Biochemist: The target is an HTH hxlR-type domain-containing protein from Bacteroidota, with this sequence: MSRIKETSTNFENKNFILSECNETFAISVIRGQWTLLLCCQISLGKKRFSELRTAIPNITDRMLAHELKRMEQNKLITRTVYKEVPLRVEYELTSIAKELIPILEELGAWGKRHRGEIAHNQMSK
The starting binder is a 65-residue minibinder: MDDFDEDDDEWMLYPLMDGLSSLLSSGADDLERARRVVEDRAKDFSEENRRIAESYVEEVVRRLR

The two are predicted to dock like this:
């Protein structure tokens, strides 16, 4: 219907931009200060909330819960609740997120190589 | 542009219960300490979720001795 046209114009433009630039879409999935670190820590075998919190010392419980929920919504992790007493919760990477791990390692390597130059220019200039 | 999601109680409740299970199972039978952990970490929870966490401490103690 043509009446959908006006209410969806800005919505369709945003979706068109995201569909035309895969890099922008990928960034939207992994954006967030903690998402990349969490992917790495879970890939290394950390599965419990307390383990992830300890591995990322500046993260609060609320931030960690928020990031884990967002990662599950983006299909990067699954959450399994073992409802016995005592209760246990475990987090695990999906196959989609496992594909990201080597990509994130290369991104980290790029960041490591250039951190000094990029950070210096931002402060001195 | 992320704001904190104020509906994160569920995503904090089960991890809190997991941590309480670990605390009480490690030989720490201090019910008072576990209740203080709930008070500190669940203070922004809904009252229902706070009660769930508190009741869980008592249930773990009852079942583990």
């Amino acid at each position: 219907m043509s009446r959908i046209k006006e209410t969806s114009t800005n919505f369709e433009n945003k979706n068109f931009i995201l569909s035309e630039c895969n890099e922008t879409f990928a960034i939207s999935v992994i954006r967030g200060q903690w998402t990349l670190l969490l992917c790495c820590q879970i890939s290394l075998g950390k599965k419990r909330f307390s383990e992830l919190r300890t591995a990322i010392p500046n993260i609060t419980d609320r931030m960690l819960a928020h990031e884990l929920k967002r990662m599950e919504q983006n299909k990067l992790i699954t959450r399994t609740v073992y409802k016995e007493v005592p209760l246990r919760v475990e987090y695990e990477l999906t196959s989609i997120a496992k594909e990201l791990i080597p990509i994130l390692e290369e991104l980290g390597a790029w960041g490591k190589r250039h951190r000094g130059e990029i950070a210096h220019n931002q402060m001195s200039k | 542009m992320d704001d904190f999601d104020e509906d994160d109680d569920e995503w904090m409740l089960y991890p809190l219960m997991d941590g309480l299970s670990s605390l009480l199972s490690s030989g720490a039978d201090d019910l008072e300490r576990a209740r203080r952990v709930v008070e500190d970490r669940a203070k922004d929870f809904s009252e229902e979720n706070r009660r769930i966490a508190e009741s869980y401490v008592e249930e773990v103690v009852r079942r583990l001795r």
What does the site look like?

Structural biologist: On the target, helix residues Phe49 to Arg53 and Asp61 to Gln73 line it, with strand residues Arg79, Val81, Arg88, Val89 and Tyr91 and the loop from Glu84 to Leu87. It mixes greasy patches with many positive charges. The binder meets it mostly through helix 1, helped by helices 2 and 3. Every structure and outcome we discuss is a model's prediction; nothing here has been measured.

Biochemist: Step 1 makes three replacements: tryptophan 11 to phenylalanine in helix 1, arginine 41 to aspartate in helix 2 and arginine 63 to phenylalanine in helix 3. How is binding affected?

Structural biologist: Negatively, by prediction, so the start remains the running best. There, Trp11 lies against the target's Leu68, Lys69, Glu72 and Arg79, Arg41 pairs with Asp61 despite sitting near Arg53, and Arg63 covers Val85. The variant has no reliable pose, so its new contacts are unknown. One likely cost is Asp41, which would put a negative charge near the target's Asp61.

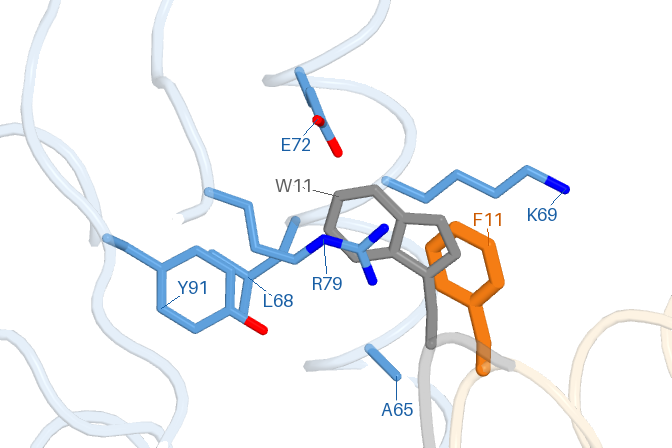
Close-up of tryptophan 11 to phenylalanine, old side chain gray and new one orange, with the target's Ala65, Leu68, Lys69, Glu72, Arg79 and Tyr91 in blue. Each close-up shows one of several predicted models, with close polar atoms joined by dashes; the text follows the consensus of the predictions, so the two can differ.

Biochemist: Step 2 stays in helix 1: tryptophan 11 to glutamine, tyrosine 14 to valine and methionine 17 to isoleucine. How does the set compare with the running best?

Structural biologist: It probably underperforms it, and nothing is carried forward. Tyr14 rests on the target's Val81 and Leu87, and Met17 also covers Leu87. The model can't place the variant dependably. I'd infer that valine, much smaller than tyrosine, covers less of that greasy patch, but the three effects can't be separated.

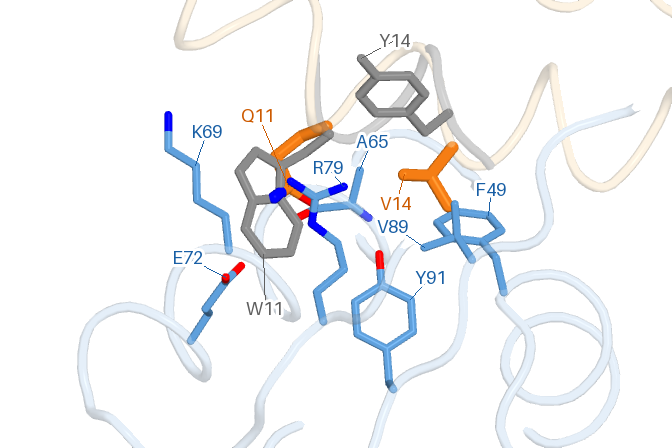
Close-up of tryptophan 11 to glutamine and tyrosine 14 to valine, with the target's Phe49, Ala65, Lys69, Glu72, Arg79, Val89 and Tyr91.

Biochemist: Help me understand step 3, tryptophan 11 to isoleucine with aspartate 40 to glutamate in helix 2. What happens to recognition of the target?

Structural biologist: Recognition suffers badly, according to the model, and the running best stands. Asp40 has no steady contact with the target, and glutamate keeps its charge. Trp11 has the broad contact already described. Isoleucine is smaller, so it probably covers less with its neighbors unchanged. Without a trustworthy pose, that remains a guess.

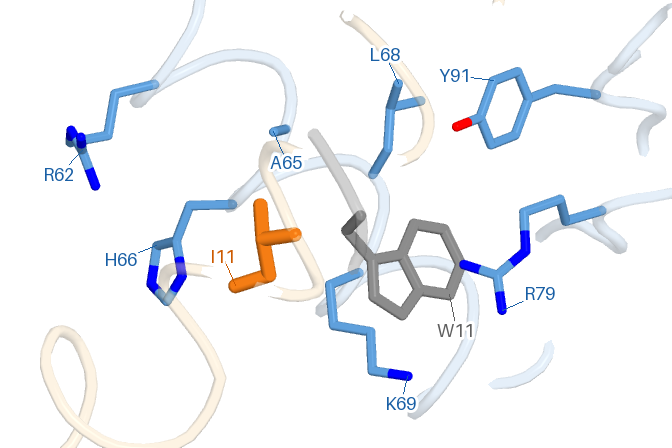
Close-up of tryptophan 11 to isoleucine, with the target's Arg62, Ala65, His66, Leu68, Lys69, Arg79 and Tyr91.

Biochemist: Step 4 takes phenylalanine 4 to tyrosine in the leading loop, and glycine 19 to glutamate and serine 21 to glycine in helix 1. Is this a stronger or weaker binder than the running best?

Structural biologist: Stronger, by prediction, so all three replacements are carried forward. Glu19 forms a salt bridge with the target's Arg53, where glycine had no contact. Tyr4 only grazes Arg62. Ser21 had packed on Pro86 and hydrogen-bonded to the backbone of Leu87; Gly21 keeps just a light touch on Pro86. The new pairing of opposite charges plausibly helps, though no variant isolates it.

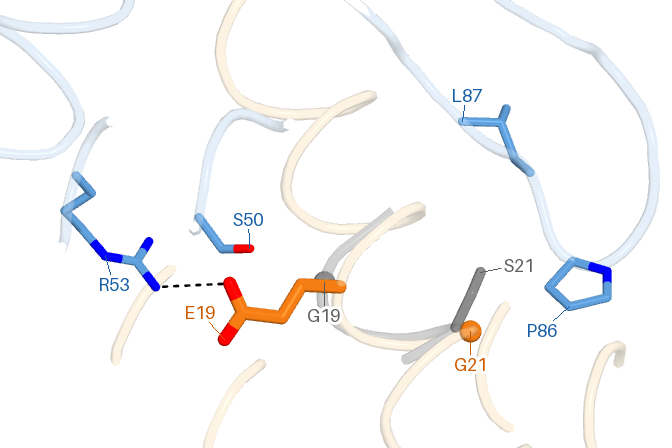
Close-up of serine 21 to glycine and glycine 19 to glutamate, with the target's Ser50, Arg53, Pro86 and Leu87.

Biochemist: Step 5 works on helix 1 again: tyrosine 14 to glutamine, aspartate 18 to glycine and glycine 21 to glutamate. What binding outcome is expected?

Structural biologist: Probably much diminished binding, so none is kept. Asp18 had made a salt bridge with the target's Arg48, packed on Arg88 and hydrogen-bonded to the backbone of Val89. Glycine has no side chain to do any of that, a likely part of the loss. The variant's own pose is too uncertain to read.

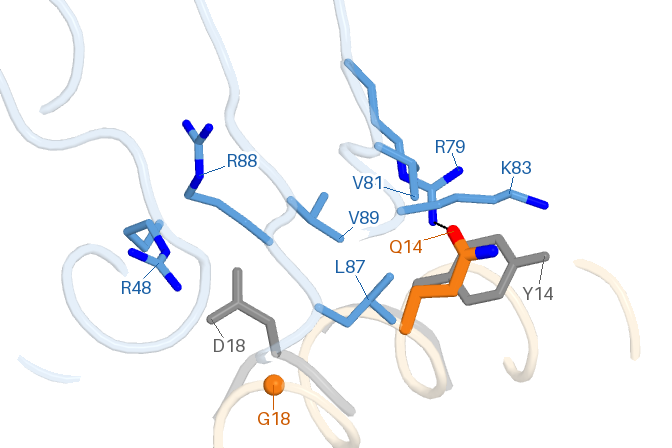
Close-up of tyrosine 14 to glutamine and aspartate 18 to glycine, with the target's Arg48, Arg79, Val81, Lys83, Leu87, Arg88 and Val89.

Biochemist: Step 6 alters three loop positions: aspartate 3 to proline, glycine 27 to serine and serine 46 to arginine. How is binding affected?

Structural biologist: It isn't, really, as far as the model can tell, and the running best is left as it was. None of the three positions has a steady contact with the target before or after. That probably explains the flat result.

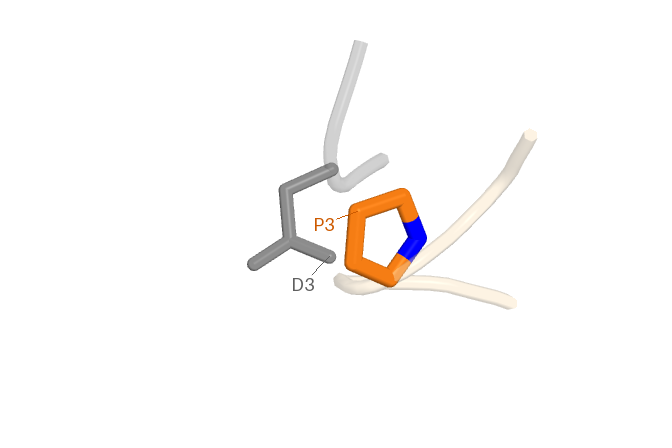
Close-up of aspartate 3 to proline, with the old binder laid onto the new pose and no target residue close enough to be drawn.

Biochemist: Evaluate step 7 against the running best: aspartate 18 to tryptophan, arginine 41 to asparagine and, in helix 3, valine 60 to methionine.

Structural biologist: It probably underperforms by a wide margin, and all three are dropped. Asp18 still had its contacts with the target's Arg48, Arg88 and Val89, Arg41 its salt bridge with Asp61, and Val60 a faint contact with Val85. Tryptophan is bulky and uncharged, so it can't replace the salt bridge to Arg48. No dependable pose shows what it does instead.

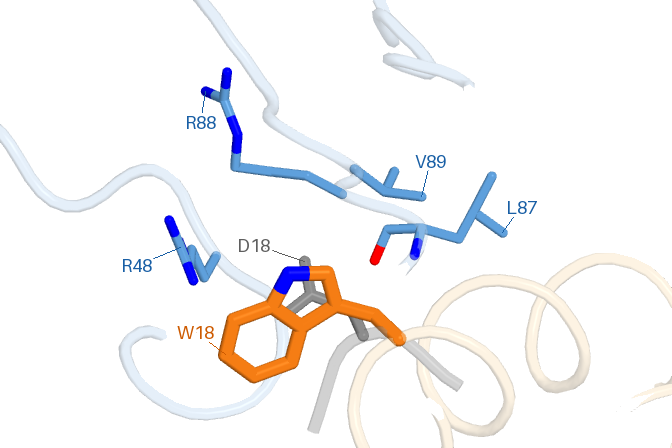
Close-up of aspartate 18 to tryptophan, with the target's Arg48, Leu87, Arg88 and Val89.

Biochemist: Step 8 brings tryptophan 11 to isoleucine back, now with tyrosine 14 to leucine and proline 15 to glycine. What is the effect on recognition?

Structural biologist: Recognition improves, the model suggests, and all three are carried forward. Ile11 packs on the target's Phe49, Ala65 and Lys69, giving up Leu68, Glu72 and Arg79. Leu14 moves from Val81 and Leu87 to Arg79, while Gly15 keeps only a trace of proline's contact with Phe49. Elsewhere, Asp8 gains contacts with His66 and Asp9 a salt bridge with Arg62, though Asp18 loses its packing on Arg88. The added charge pairing may contribute. Isoleucine 11 fared badly in step 3, so its value seems to depend on its surroundings.

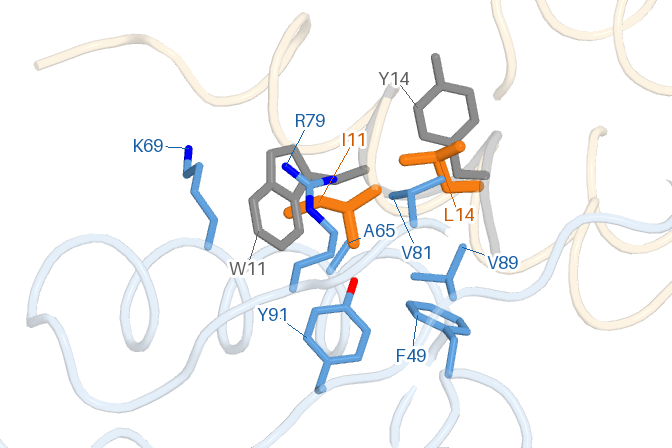
Close-up of tryptophan 11 to isoleucine and tyrosine 14 to leucine, with the target's Phe49, Ala65, Lys69, Arg79, Val81, Val89 and Tyr91.

Biochemist: Step 9 replaces methionine 12 with lysine, methionine 17 with tyrosine and glutamate 19 with serine, all in helix 1. Is that stronger or weaker than the running best?

Structural biologist: Weaker, and by a lot, in the model's estimate; nothing is kept. Met12 packs on the target's Asp61, Arg62 and Ala65, Met17 on Leu87 and Glu19 on Ser50. Lysine probably suits position 12 poorly because it brings positive charge close to Arg62. The pose is unreliable, so the three can't be told apart.

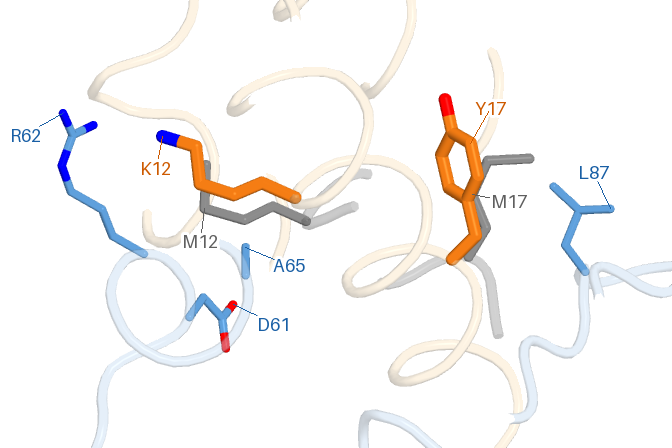
Close-up of methionine 12 to lysine and methionine 17 to tyrosine, with the target's Asp61, Arg62, Ala65 and Leu87.

Biochemist: Step 10 pairs aspartate 7 to glutamate in helix 1 with arginine 63 to alanine in helix 3. What outcome is expected?

Structural biologist: Probably improved binding, and both replacements join the running best. The contacts don't explain why. Glu7 still packs on the target's Lys69, as aspartate did, but now also sits near the like-charged Glu72. Ala63 keeps the contact with Val85 using a much smaller side chain, and Leu14 loses its packing on Arg79.

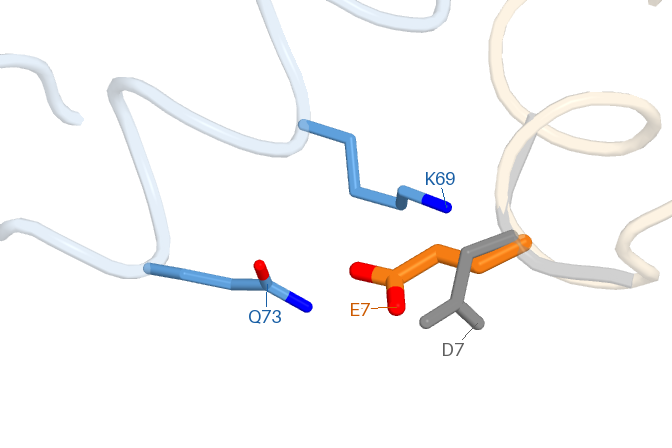
Close-up of aspartate 7 to glutamate, with the target's Lys69 and Gln73.

Biochemist: Step 11 tries glutamate 19 to lysine and alanine 63 to serine. How is binding affected?

Structural biologist: Negatively, by prediction, so the running best keeps Glu19 and Ala63. Glu19 had packed on the target's Ser50 and paired with Arg53; Lys19 barely reaches Ser50. Ser63 has a fainter contact with Val85, while Arg41 gains packing on Asp61. Reversing the charge near Arg53 is a likely cause, though serine 63 may share the blame.

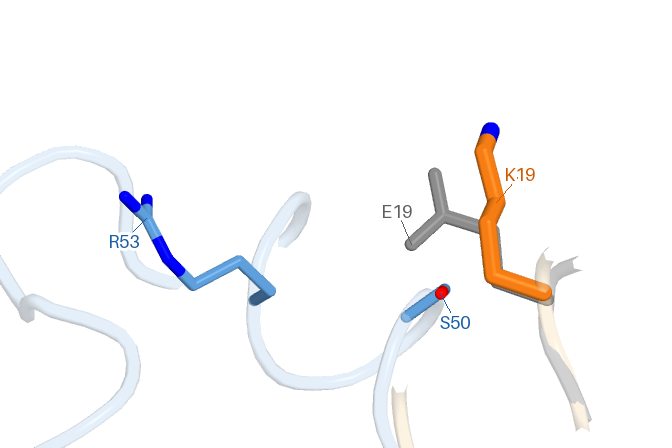
Close-up of glutamate 19 to lysine, with the target's Ser50 and Arg53.

Biochemist: Evaluate step 12, aspartate 3 to leucine in the loop and glycine 21 to aspartate in helix 1, against the running best.

Structural biologist: It probably underperforms it badly, and neither is adopted. The contacts don't explain this. Asp21 gains a salt bridge with the target's Arg48 and packs on Pro86. Leu14 regains Arg79 and Val60 packs on Val85, while Glu59 loses Val85. Residue 3 has no steady contact either way. A new salt bridge alone is no guarantee of a better prediction.

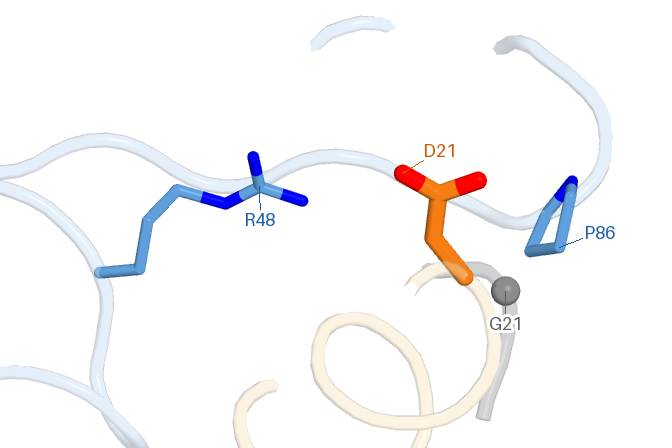
Close-up of glycine 21 to aspartate, with the target's Arg48 and Pro86.

Biochemist: I'd like to understand step 13: aspartate 18 to glutamate, glycine 21 to glutamate and arginine 41 to lysine. Does recognition change?

Structural biologist: Recognition suffers severely in the prediction, and the running best is unchanged. Asp18 pairs with the target's Arg48 and contacts Val89, including a hydrogen bond to its backbone; Arg41 packs on Arg53 despite the like charge. Glutamate and lysine preserve the charges at 18 and 41, so charge alone doesn't seem to be enough. Glutamate's extra length may not fit at 18, but no clear pose confirms it.

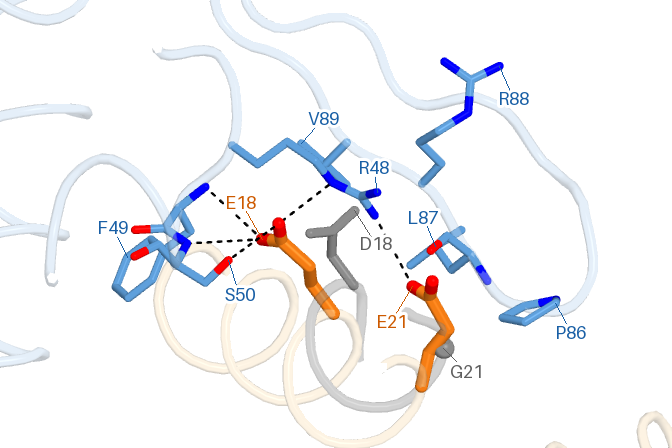
Close-up of aspartate 18 to glutamate and glycine 21 to glutamate, with the target's Arg48, Phe49, Ser50, Pro86, Leu87, Arg88 and Val89.

Biochemist: Step 14 combines aspartate 3 to proline with serine 55 to aspartate in helix 3. Stronger or weaker than the running best?

Structural biologist: Neither; it is predicted to be about on par, and the running best stays. Neither position has a steady contact with the target, before or after, which probably accounts for the result.

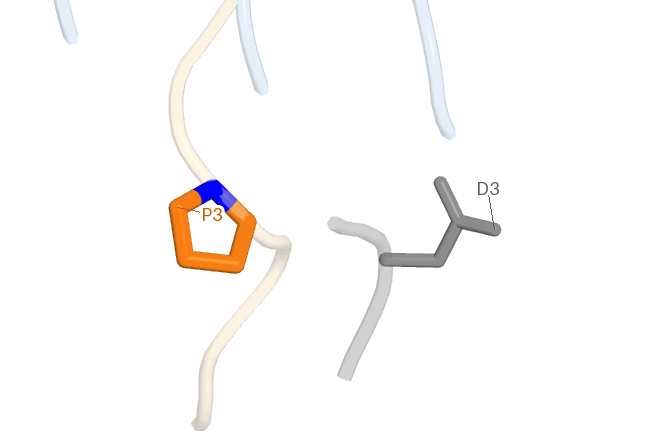
Close-up of aspartate 3 to proline, with the old binder laid onto the new pose and no target residue close enough to be drawn.

Biochemist: Step 15 changes aspartate 5 to glutamine in the leading loop and leucine 14 to isoleucine in helix 1. What is the expected outcome?

Structural biologist: Probably diminished binding, so both are left out. Asp5 had a salt bridge with the target's Lys69, and Gln5 keeps only a slight contact. Ile14 trades Leu87 for Val89, and Met12 loses Ala65. Glutamine's lack of charge likely hurts beside Lys69, but isoleucine 14 can't be cleared.

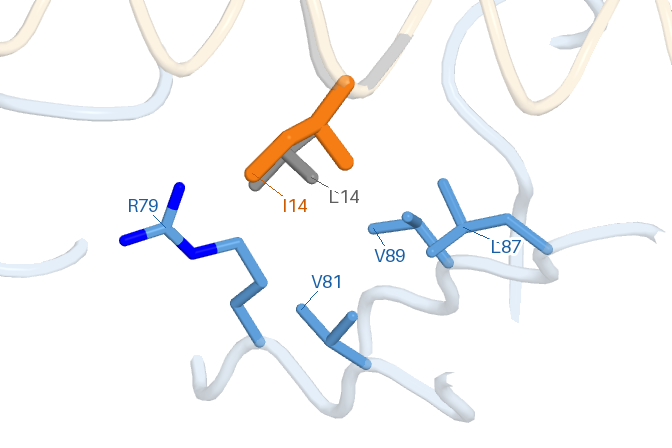
Close-up of leucine 14 to isoleucine, with the target's Arg79, Val81, Leu87 and Val89.

Biochemist: Step 16 puts aspartate at glycine 15 and glutamine at glutamate 19. How is binding affected?

Structural biologist: Very negatively, the model predicts, and neither is kept. Asp15 does gain packing on the target's Phe49 and a hydrogen bond to Tyr91. Gln19, however, loses both Ser50 and the salt bridge to Arg53, and Ile11 lets go of Phe49. Two like-charge contacts, Glu7 with Glu72 and Arg41 with Arg53, also disappear. Losing the negative charge at 19 probably matters, though aspartate 15 may contribute.

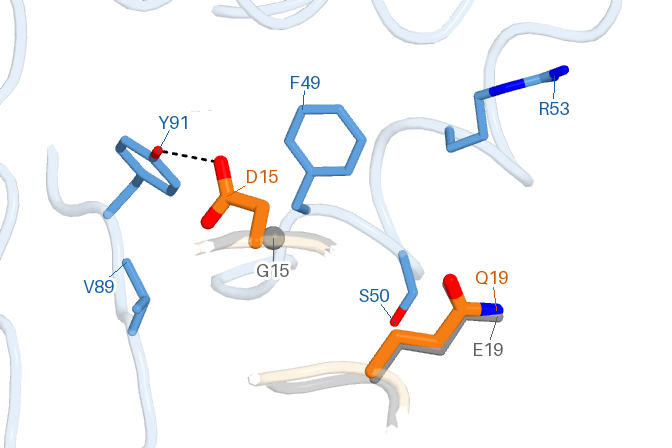
Close-up of glycine 15 to aspartate and glutamate 19 to glutamine, with the target's Phe49, Ser50, Arg53, Val89 and Tyr91.

Biochemist: Step 17 pairs isoleucine 11 to glycine with arginine 41 to tyrosine. How does it compare with the running best?

Structural biologist: It probably underperforms it by a large margin, so both are rejected. Ile11 packs on the target's Phe49, Ala65 and Lys69, and glycine has no side chain to cover them, a likely loss. Arg41 packs on Arg53; what Tyr41 does is unclear, as the pose is unreliable.

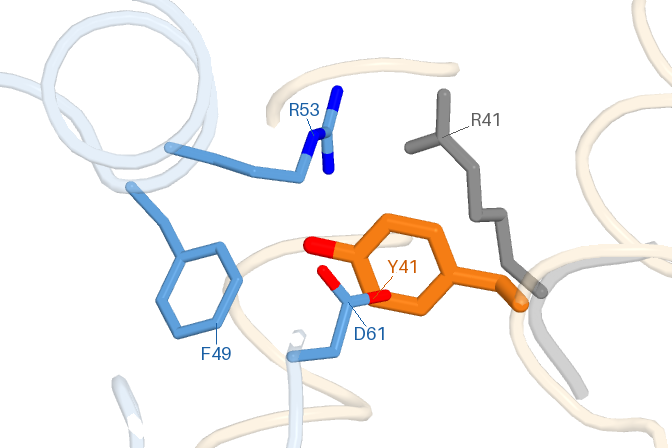
Close-up of arginine 41 to tyrosine, with the variant laid onto the earlier design's pose and the target's Phe49, Arg53 and Asp61.

Biochemist: Which design comes out on top?

Structural biologist: The one from step 10, carrying the replacements of steps 4, 8 and 10. It is predicted to be far better than the start, with a confidently modelled interface. Its sequence is: MDDYDEEDDEIMLLGLMDELGSLLSSGADDLERARRVVEDRAKDFSEENRRIAESYVEEVVRALR

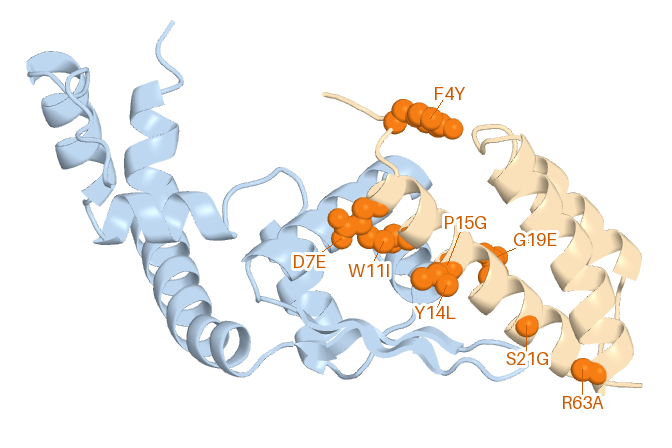
The whole final complex, target pale blue and binder pale orange, with side chains that differ from the start shown as orange spheres.

Biochemist: So what does this target want from a binder?

Structural biologist: The predictions favor acids facing its positive charges: Asp5 and Asp8 toward Lys69, Asp18 toward Arg48 and Glu19 toward Arg53. Glycine, tryptophan and glutamate at 18 all came with large predicted losses, as did serine and glutamine at 19, with lysine there also worse. Each arrived with other replacements, so the evidence is suggestive.

Between those acids, they favor greasy side chains: Ile11 on Phe49 and Ala65, Met12 on Ala65, and Leu14 and Met17 on Leu87. Isoleucine 11 did well only alongside leucine 14 and glycine 15. In helix 3, small Ala63 is enough against Val85.

Arg41 is best left alone: aspartate, asparagine, lysine and tyrosine all sat in losing sets, though its contacts don't fully say why. I'd also avoid acids at 21, present in three steps with large predicted losses, even though one gained a salt bridge. Positions without target contact, such as 3, 27, 46 and 55, offer little: the sets confined to them left the prediction about level.